Substitutions in a minibinder against a Pomacea canaliculata lectin-like protein

The target is hepatic lectin-like isoform X2 from Pomacea canaliculata.

Target sequence: MRSAFRLTVTLATVMMFMLMFEQDVDARCDYTWESFGRHCYKYFEKTVTHLAAQTTCKHQRSYLVEISSEEENSYIRDFLQKKGVESVHMGITDIHYEGHWAYITTWTRVKYTHWYPGEPNNLGEEDCAVIEKNGHWNDISCISNYPFICEK

Starting binder sequence: MRKEFKKSAEKLMKKLREIHDEALTSDDLEGLEKRLSKVFKDIMKFYEKYKNTLTEEERKLMFKVFYLHYSAADVIETRMEAQQ

Predicted structure:
């Protein structure tokens, strides 16, 4: 059953200390979610670590945004520009194997990318990523605080 | 970073990566869940020993240990739910 798993996930969240994960937000593709393609997207302005963002999206029965096409990238870029948001956490990481970026929902290799030239540069063990307002991606520390977008 | 801290963290991370990788395809999810629970007990002992004296560098490595634990747990749970 899931009793030990739930306790483990909850405890890991607490032990991150400074997770800004303070609220559950129920959402679906309705009033508070924006539709694009076959998916629904919701922006959360609270800046938190990558793990806290993941956990928040999971509580919304969703996942941290996974950008897999140029069309999706342009949509997110335009969203950030319209909202005046500088950057958001993305649902990819190379934390398991340096230089091998995977989607956190499937752990399959990321194929579509839109990194800044010279990125990922992996300075200081930057195993997580953000998409910035101009649509380009930058690697960042997984403990850095950014707002985020959930997708479902 | 303290050598003993780093060695303990690396040992835990190796176990967590192994569990994660096996969890992607293994048919023995229950066995992996038990292995992960044992590793979590070791993670908690490690955390309790150092939590009040962590340097910035050590705090980042501790976060990585917890992240790797979360990812392994999430794969196991997701696959178990899919089997239900």
């Amino acid at each position: 059953m899931r009793s030990a798993f739930r306790l483990t996930v909850t405890l890991a969240t607490v032990m991150m200390f400074m997770l800004m994960f303070e609220q559950d937000v129920d959402a679906r593709c309705d009033y508070t979610w924006e539709s694009f393609g076959r998916h629904c997207y919701k922006y959360f302005e609270k800046t938190v670590t990558h793990l806290a963002a993941q956990t928040t999206c999971k509580h919304q029965r969703s996942y941290l945004v996974e950008i897999s096409s140029e069309e999706e990238n342009s949509y997110i870029r335009d969203f950030l520009q319209k909202k005046g948001v500088e950057s958001v956490h993305m649902g990819i990481t190379d934390i398991h194997y340096e230089g091998h970026w995977a989607y956190i929902t499937t752990w399959t290799r990321v194929k579509y990318t839109h990194w800044y030239p010279g990125e990922p540069n992996n300075l200081g063990e930057e195993d997580c990523a953000v998409i910035e307002k101009n649509g380009h991606w930058n690697d960042i520390s997984c403990i850095s605080n950014y707002p985020f977008i959930c997708e479902k | 970073m303290r050598k003993e801290f780093k060695k303990s963290a690396e040992k835990l991370m190796k176990k967590l990566r192994e569990i994660h990788d096996e969890a992607l395809t293994s048919d023995d999810l229950e066995g992996l869940e038990k292995r992960l629970s044992k590793v979590f007990k070791d993670i908690m002992k490690f955390y309790e020993k150092y939590k009040n004296t962590l340097t910035e560098e050590e705090r980042k490595l501790m976060f990585k240990v917890f992240y790797l634990h979360y990812s392994a747990a999430d794969v196991i749970e997701t696959r178990m739910e899919a089997q239900q």

Every structure and binding effect described here is predicted by computation, not measured.

Round 1 changes the binder from L to N at position 24, M to I at 44, F to I at 66 and Y to F at 67. Predicted affinity is much lower. Lacking a hydroxyl, F67 keeps its packing but loses the hydrogen bonds to target H50 and Q54, while polar N24 gives up leucine's contact with target W107. Either loss could matter. The starting design stays.

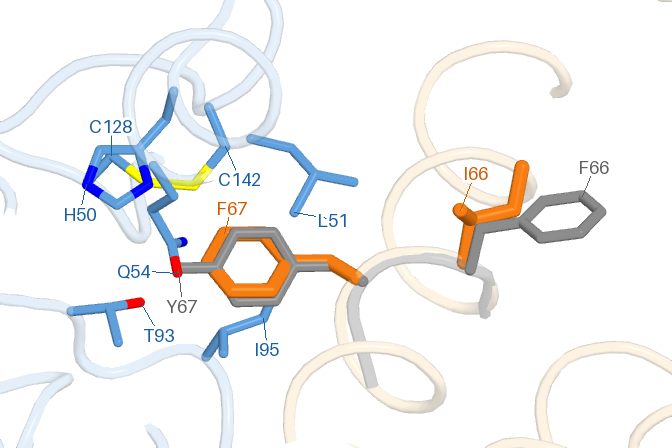
Binder Y67F and F66I near target H50, L51 and Q54, with old side chains gray, new ones orange and target residues blue. Each close-up shows one of several predicted models, with close polar atoms joined by dashes; only those that persist from model to model count as bonds in the text.

Round 2 substitutes L to F at position 24 and E to Q at 33, and predicted affinity is lower. F24 rests against target W107 as leucine does, and position 33 makes no lasting target contact. The contacts offer no clear explanation, and both substitutions are dropped.

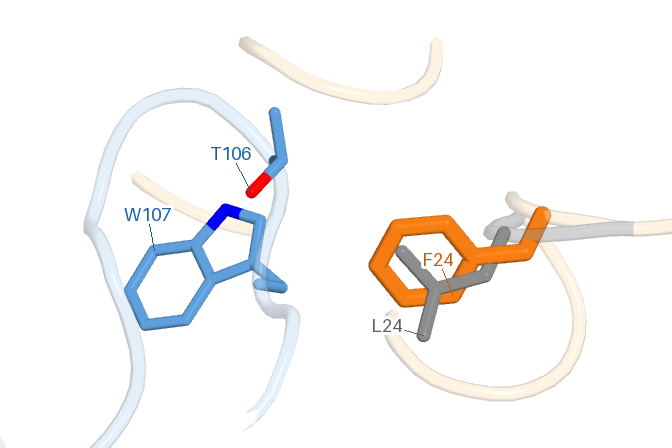
Binder L24F beside target T106 and W107.

Round 3 makes N to D at position 52 and R to K at 59. Predicted affinity is essentially unchanged. Neither position engages the target steadily, before or after, and the starting design is retained.

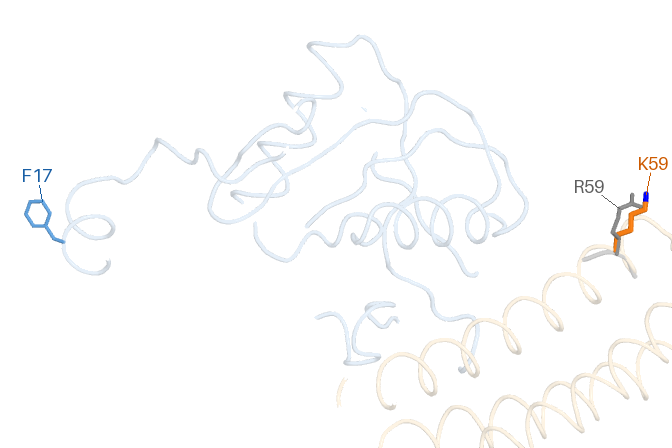
Binder R59K with target F17.

Round 4 pairs H to F at position 20 with S to H at 71, giving lower predicted affinity. F20 keeps the packing against target H96 and W107, and H71 preserves serine's hydrogen bond to target H96. With these contacts intact, the cause is unclear. The pair is set aside.

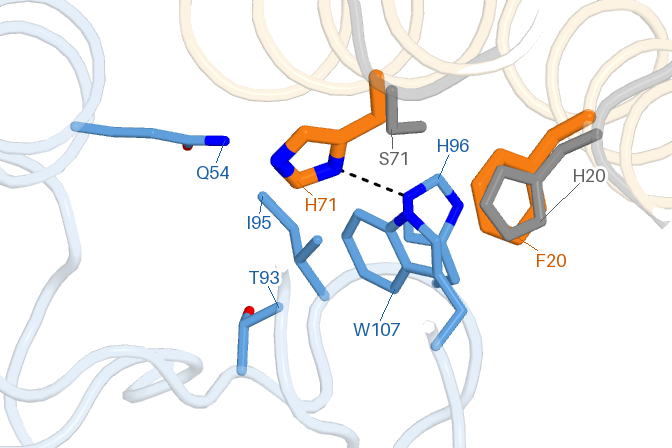
Binder S71H and H20F around target H96 and W107.

In round 5, S to A at position 37 and Y to S at 67 lower the predicted affinity. Position 37 lies off the interface. The short S67 only grazes target L51 and I95, and the loss of tyrosine's hydrogen bonds to target H50 and Q54, with nothing replacing them, is the likely cost. Neither substitution is kept.

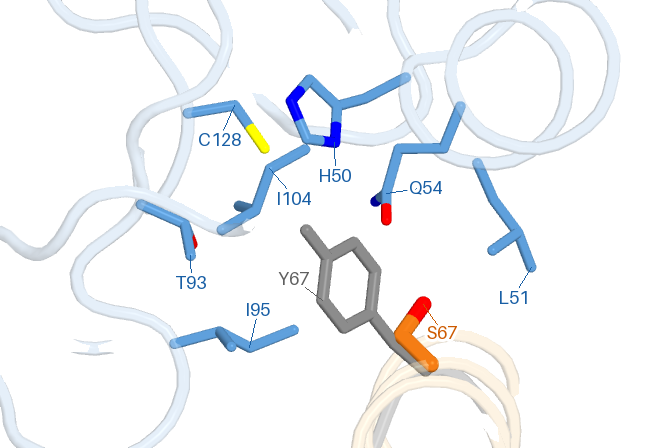
Binder Y67S near target H50, Q54 and I95.

Round 6 introduces Y to E at position 47, K to Y at 64, D to R at 74 and E to P at 81. Predicted affinity is lower. Y64 trades a salt bridge with target D127 for a backbone hydrogen bond to target E125, and R74 places a positive charge beside target K58, where aspartate forms a salt bridge. Poorer charge matching is a plausible cause, and the starting design stands.

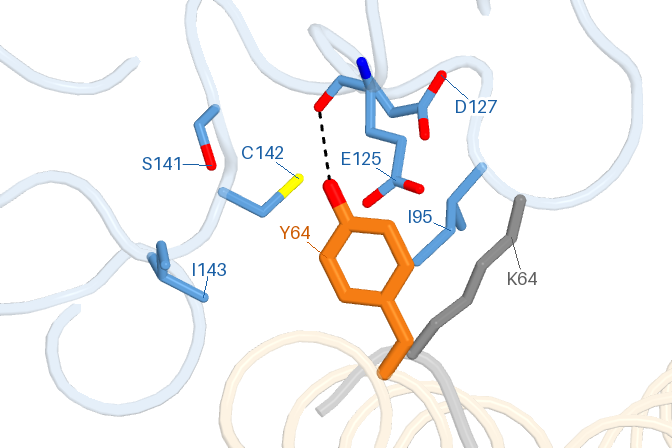
Binder K64Y near target I95, E125 and D127.

Round 7 combines H to F at position 20, K to V at 60, F to D at 63 and L to M at 68. Predicted affinity is higher. F20 again lies against target H96 and W107. On the third helix, V60 packs against target E125 as well as I143, D63 retains target I143 but not C142, and M68 retains target H96 but not I95. These modest shifts do not single out a cause. All four substitutions enter the best design so far.

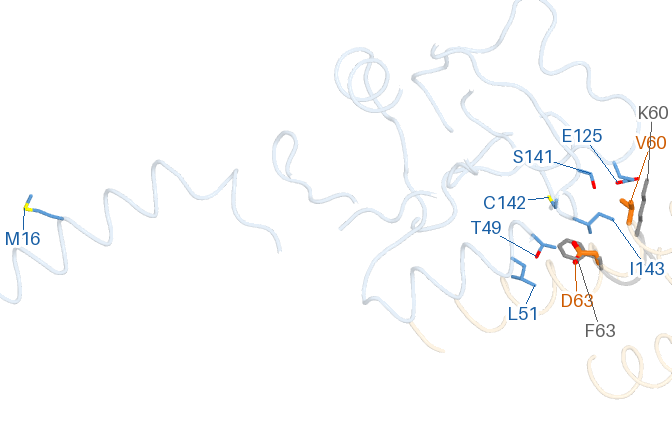
Binder F63D and K60V near target E125, C142 and I143.

Round 8 adds Y to S at position 67 and S to H at 71, and predicted affinity is higher again. S67 gives up the hydrogen bonds to target H50 and Q54, but H71, one helical turn along, now bonds to both target Q54 and H96. Binder V75 also regains a contact with target W107 lost in round 7. Each substitution fared poorly without the other, in rounds 4 and 5, which suggests that removing the tyrosine lets histidine take over Q54, although the rest of the binder also differs. Both are carried forward.

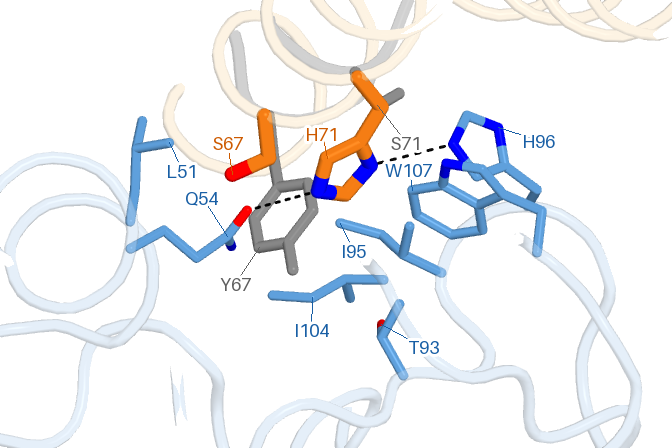
Binder Y67S and S71H near target Q54, I95 and H96.

Round 9 tests R to V at position 17, L to F at 24, K to R at 64 and F to I at 66. The result is lower predicted affinity. R64 keeps the salt bridges that lysine now makes with target E125 and D127, but not its packing on target I95. V17 cannot replace arginine's hydrogen bond to the target H96 backbone, and both it and binder D21 lose target Y97. A looser hold on this loop may be responsible. None is adopted.

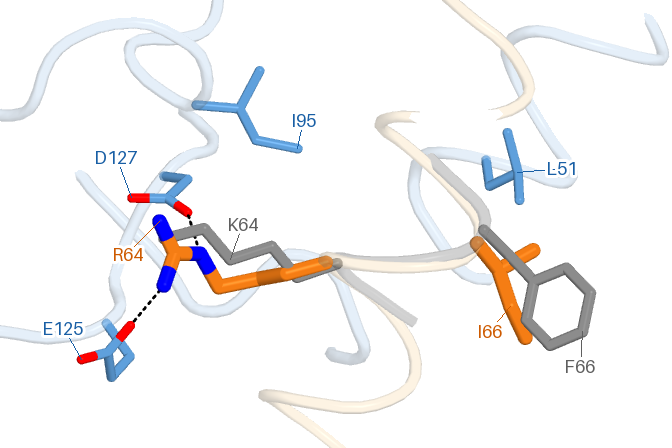
Binder K64R and F66I with target L51, I95, E125 and D127.

With R to K at position 17 and S to R at 67, round 10 has much lower predicted affinity. K17 bonds to target Y97 instead of the H96 backbone. R67 gains a hydrogen bond to target H50 and packs against target L51, I95 and C142, yet these contacts bring no net benefit, perhaps because a charge is costly among such nonpolar neighbours. The round 8 design is retained.

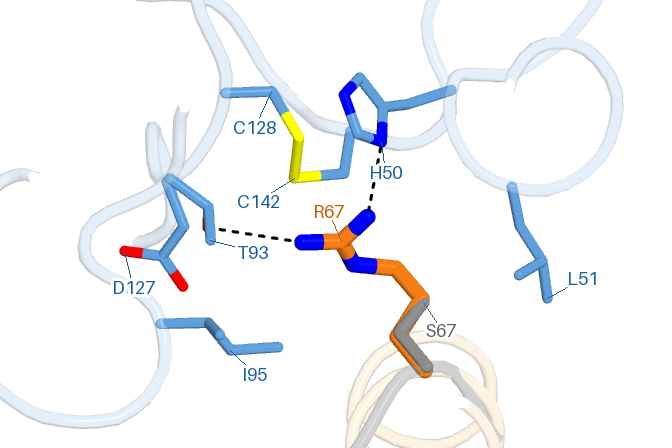
Binder S67R among target H50, L51, I95 and C142.

Round 11 substitutes R to Y at position 17 and Y to R at 70. Predicted affinity is lower. Y17 bonds to the target I95 backbone instead, and both it and binder D21 lose target Y97. R70 leaves target T55 and brings a like charge near target K58, although binder E77 gains a salt bridge there. Either change could account for the drop, and both are discarded.

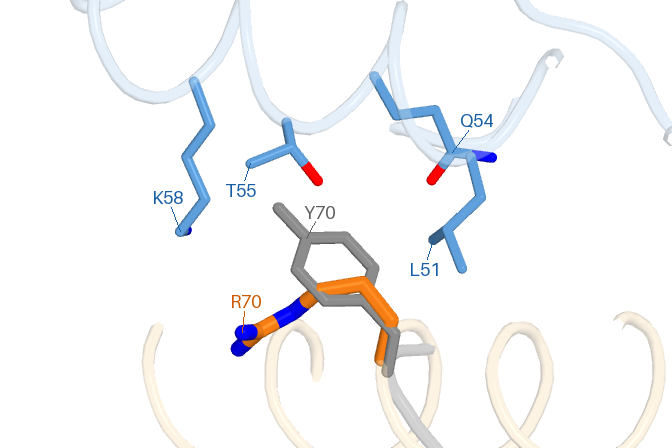
Binder Y70R near target L51, T55 and K58.

Round 12 makes S to D at position 67 and H to Q at 71, and predicted affinity is far lower. The variant cannot be placed reliably on the target, so its contacts are unknown. It may suffer from a charge near target L51 and I95, or from losing histidine's bonds to target Q54 and H96. S67 and H71 stay.

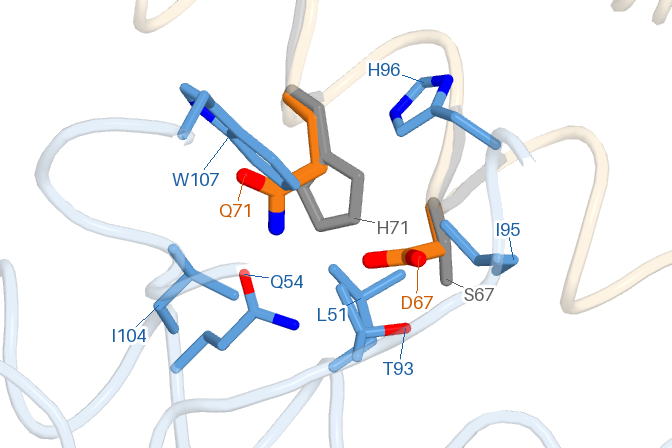
Binder H71Q and S67D, overlaid on the earlier design's pose, near target Q54, I95 and H96.

In round 13, R to K at position 17 and F to L at 20 give lower predicted affinity. Both residues keep their predecessors' contacts, but binder V75 parts from target W107. Leucine may cover the rings of target H96 and W107 less well than phenylalanine, though the contacts do not establish this. The pair is not kept.

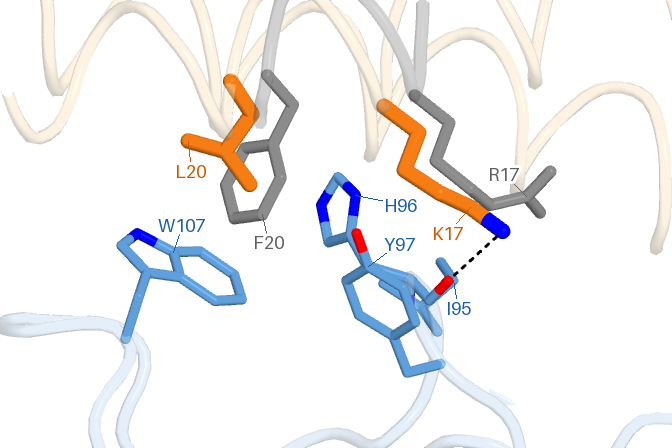
Binder R17K and F20L beside target H96, Y97 and W107.

Round 14 changes F to T at position 20 and V to F at 75. Predicted affinity is much lower. The small, polar T20 touches target H96 but no longer reaches W107. F75 packs against target T106 and W107, but this evidently does not compensate, and its bulk may itself be a burden. The best design so far is unchanged.

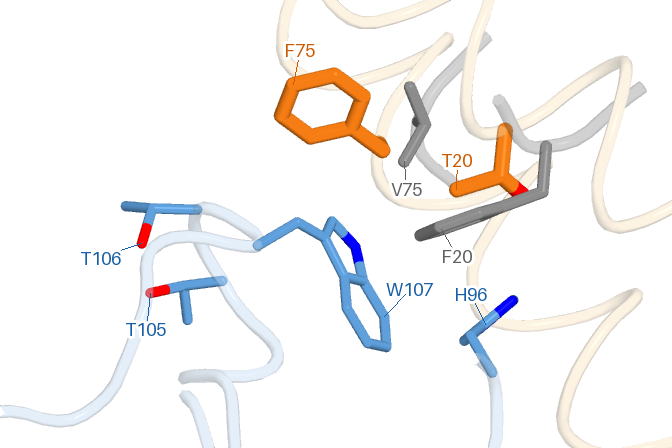
Binder F20T and V75F around target H96, T106 and W107.

Round 15 pairs D to N at position 63 with K to Y at 64, leaving predicted affinity far lower. No dependable binding arrangement emerges. Neutral tyrosine cannot form lysine's salt bridges with target E125 and D127, a likely cost, although N63, at a position that faces target I143, may contribute. Both are dropped.

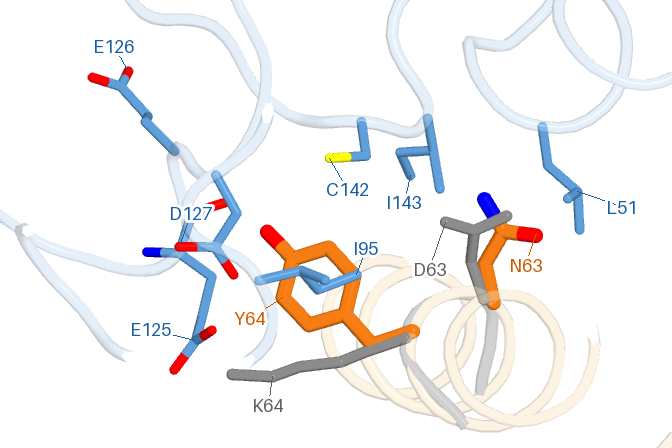
Binder K64Y and D63N, overlaid on the earlier design's pose, near target E125, D127 and I143.

Round 16 introduces D to Y at position 21, V to Y at 60, K to Y at 64 and Y to M at 70. Predicted affinity is much lower, and the binder docks differently. Y21 moves from target Y97 to W107, Y60 reaches target H50 and L51, Y64 bonds to target H96 without lysine's salt bridges, and M70 loses target L51 and T55. The new contacts apparently fail to make up for the old arrangement, and none of these substitutions is kept.

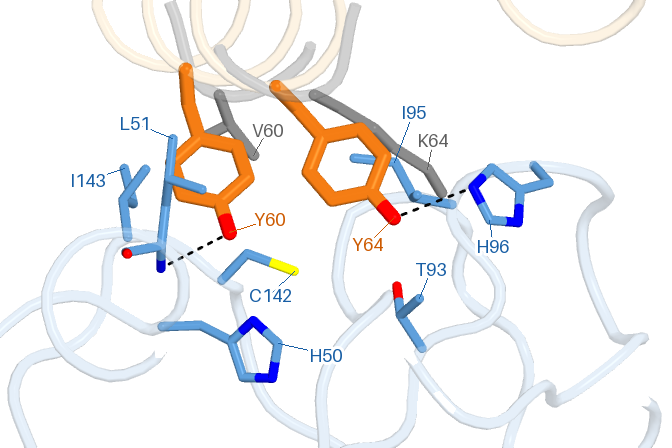
Binder V60Y and K64Y near target H50, L51 and H96, with the earlier binder overlaid on the variant's pose.

The best design overall comes from round 8, with a confidently modelled interface and much higher predicted affinity than the start. Its substituted residues are F20, V60, D63, S67, M68 and H71.

Final binder sequence: MRKEFKKSAEKLMKKLREIFDEALTSDDLEGLEKRLSKVFKDIMKFYEKYKNTLTEEERVLMDKVFSMHYHAADVIETRMEAQQ

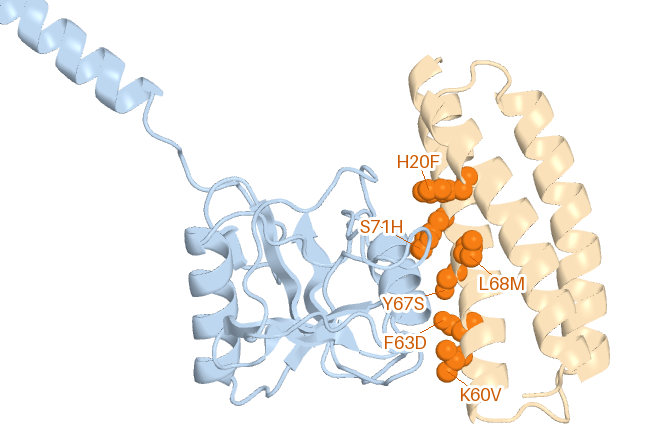
The final complex, with the target pale blue, the binder pale orange and side chains that differ from the start as orange spheres.

The predictions favor a binder that holds target H96, Y97 and W107 from two helices. The first supplies R17 for the H96 backbone, D21 for Y97, an aromatic F20 against H96 and W107, and L24 on W107. The third supplies nonpolar M68 and V75, and H71 to bond with target Q54 and H96, paired with a small, neutral residue at 67. Further along the interface, binder V60 and D63 cover target I143, and Y70 covers target L51 and T55. The favored charges are complementary: binder K64 against target E125 and D127, and binder D74 against target K58.

The predictions disfavor replacing R17, shrinking F20, or placing a charge at 67, tyrosine at 64 or a positive residue near target K58. Because every round changes several positions, these preferences are inferences from combinations.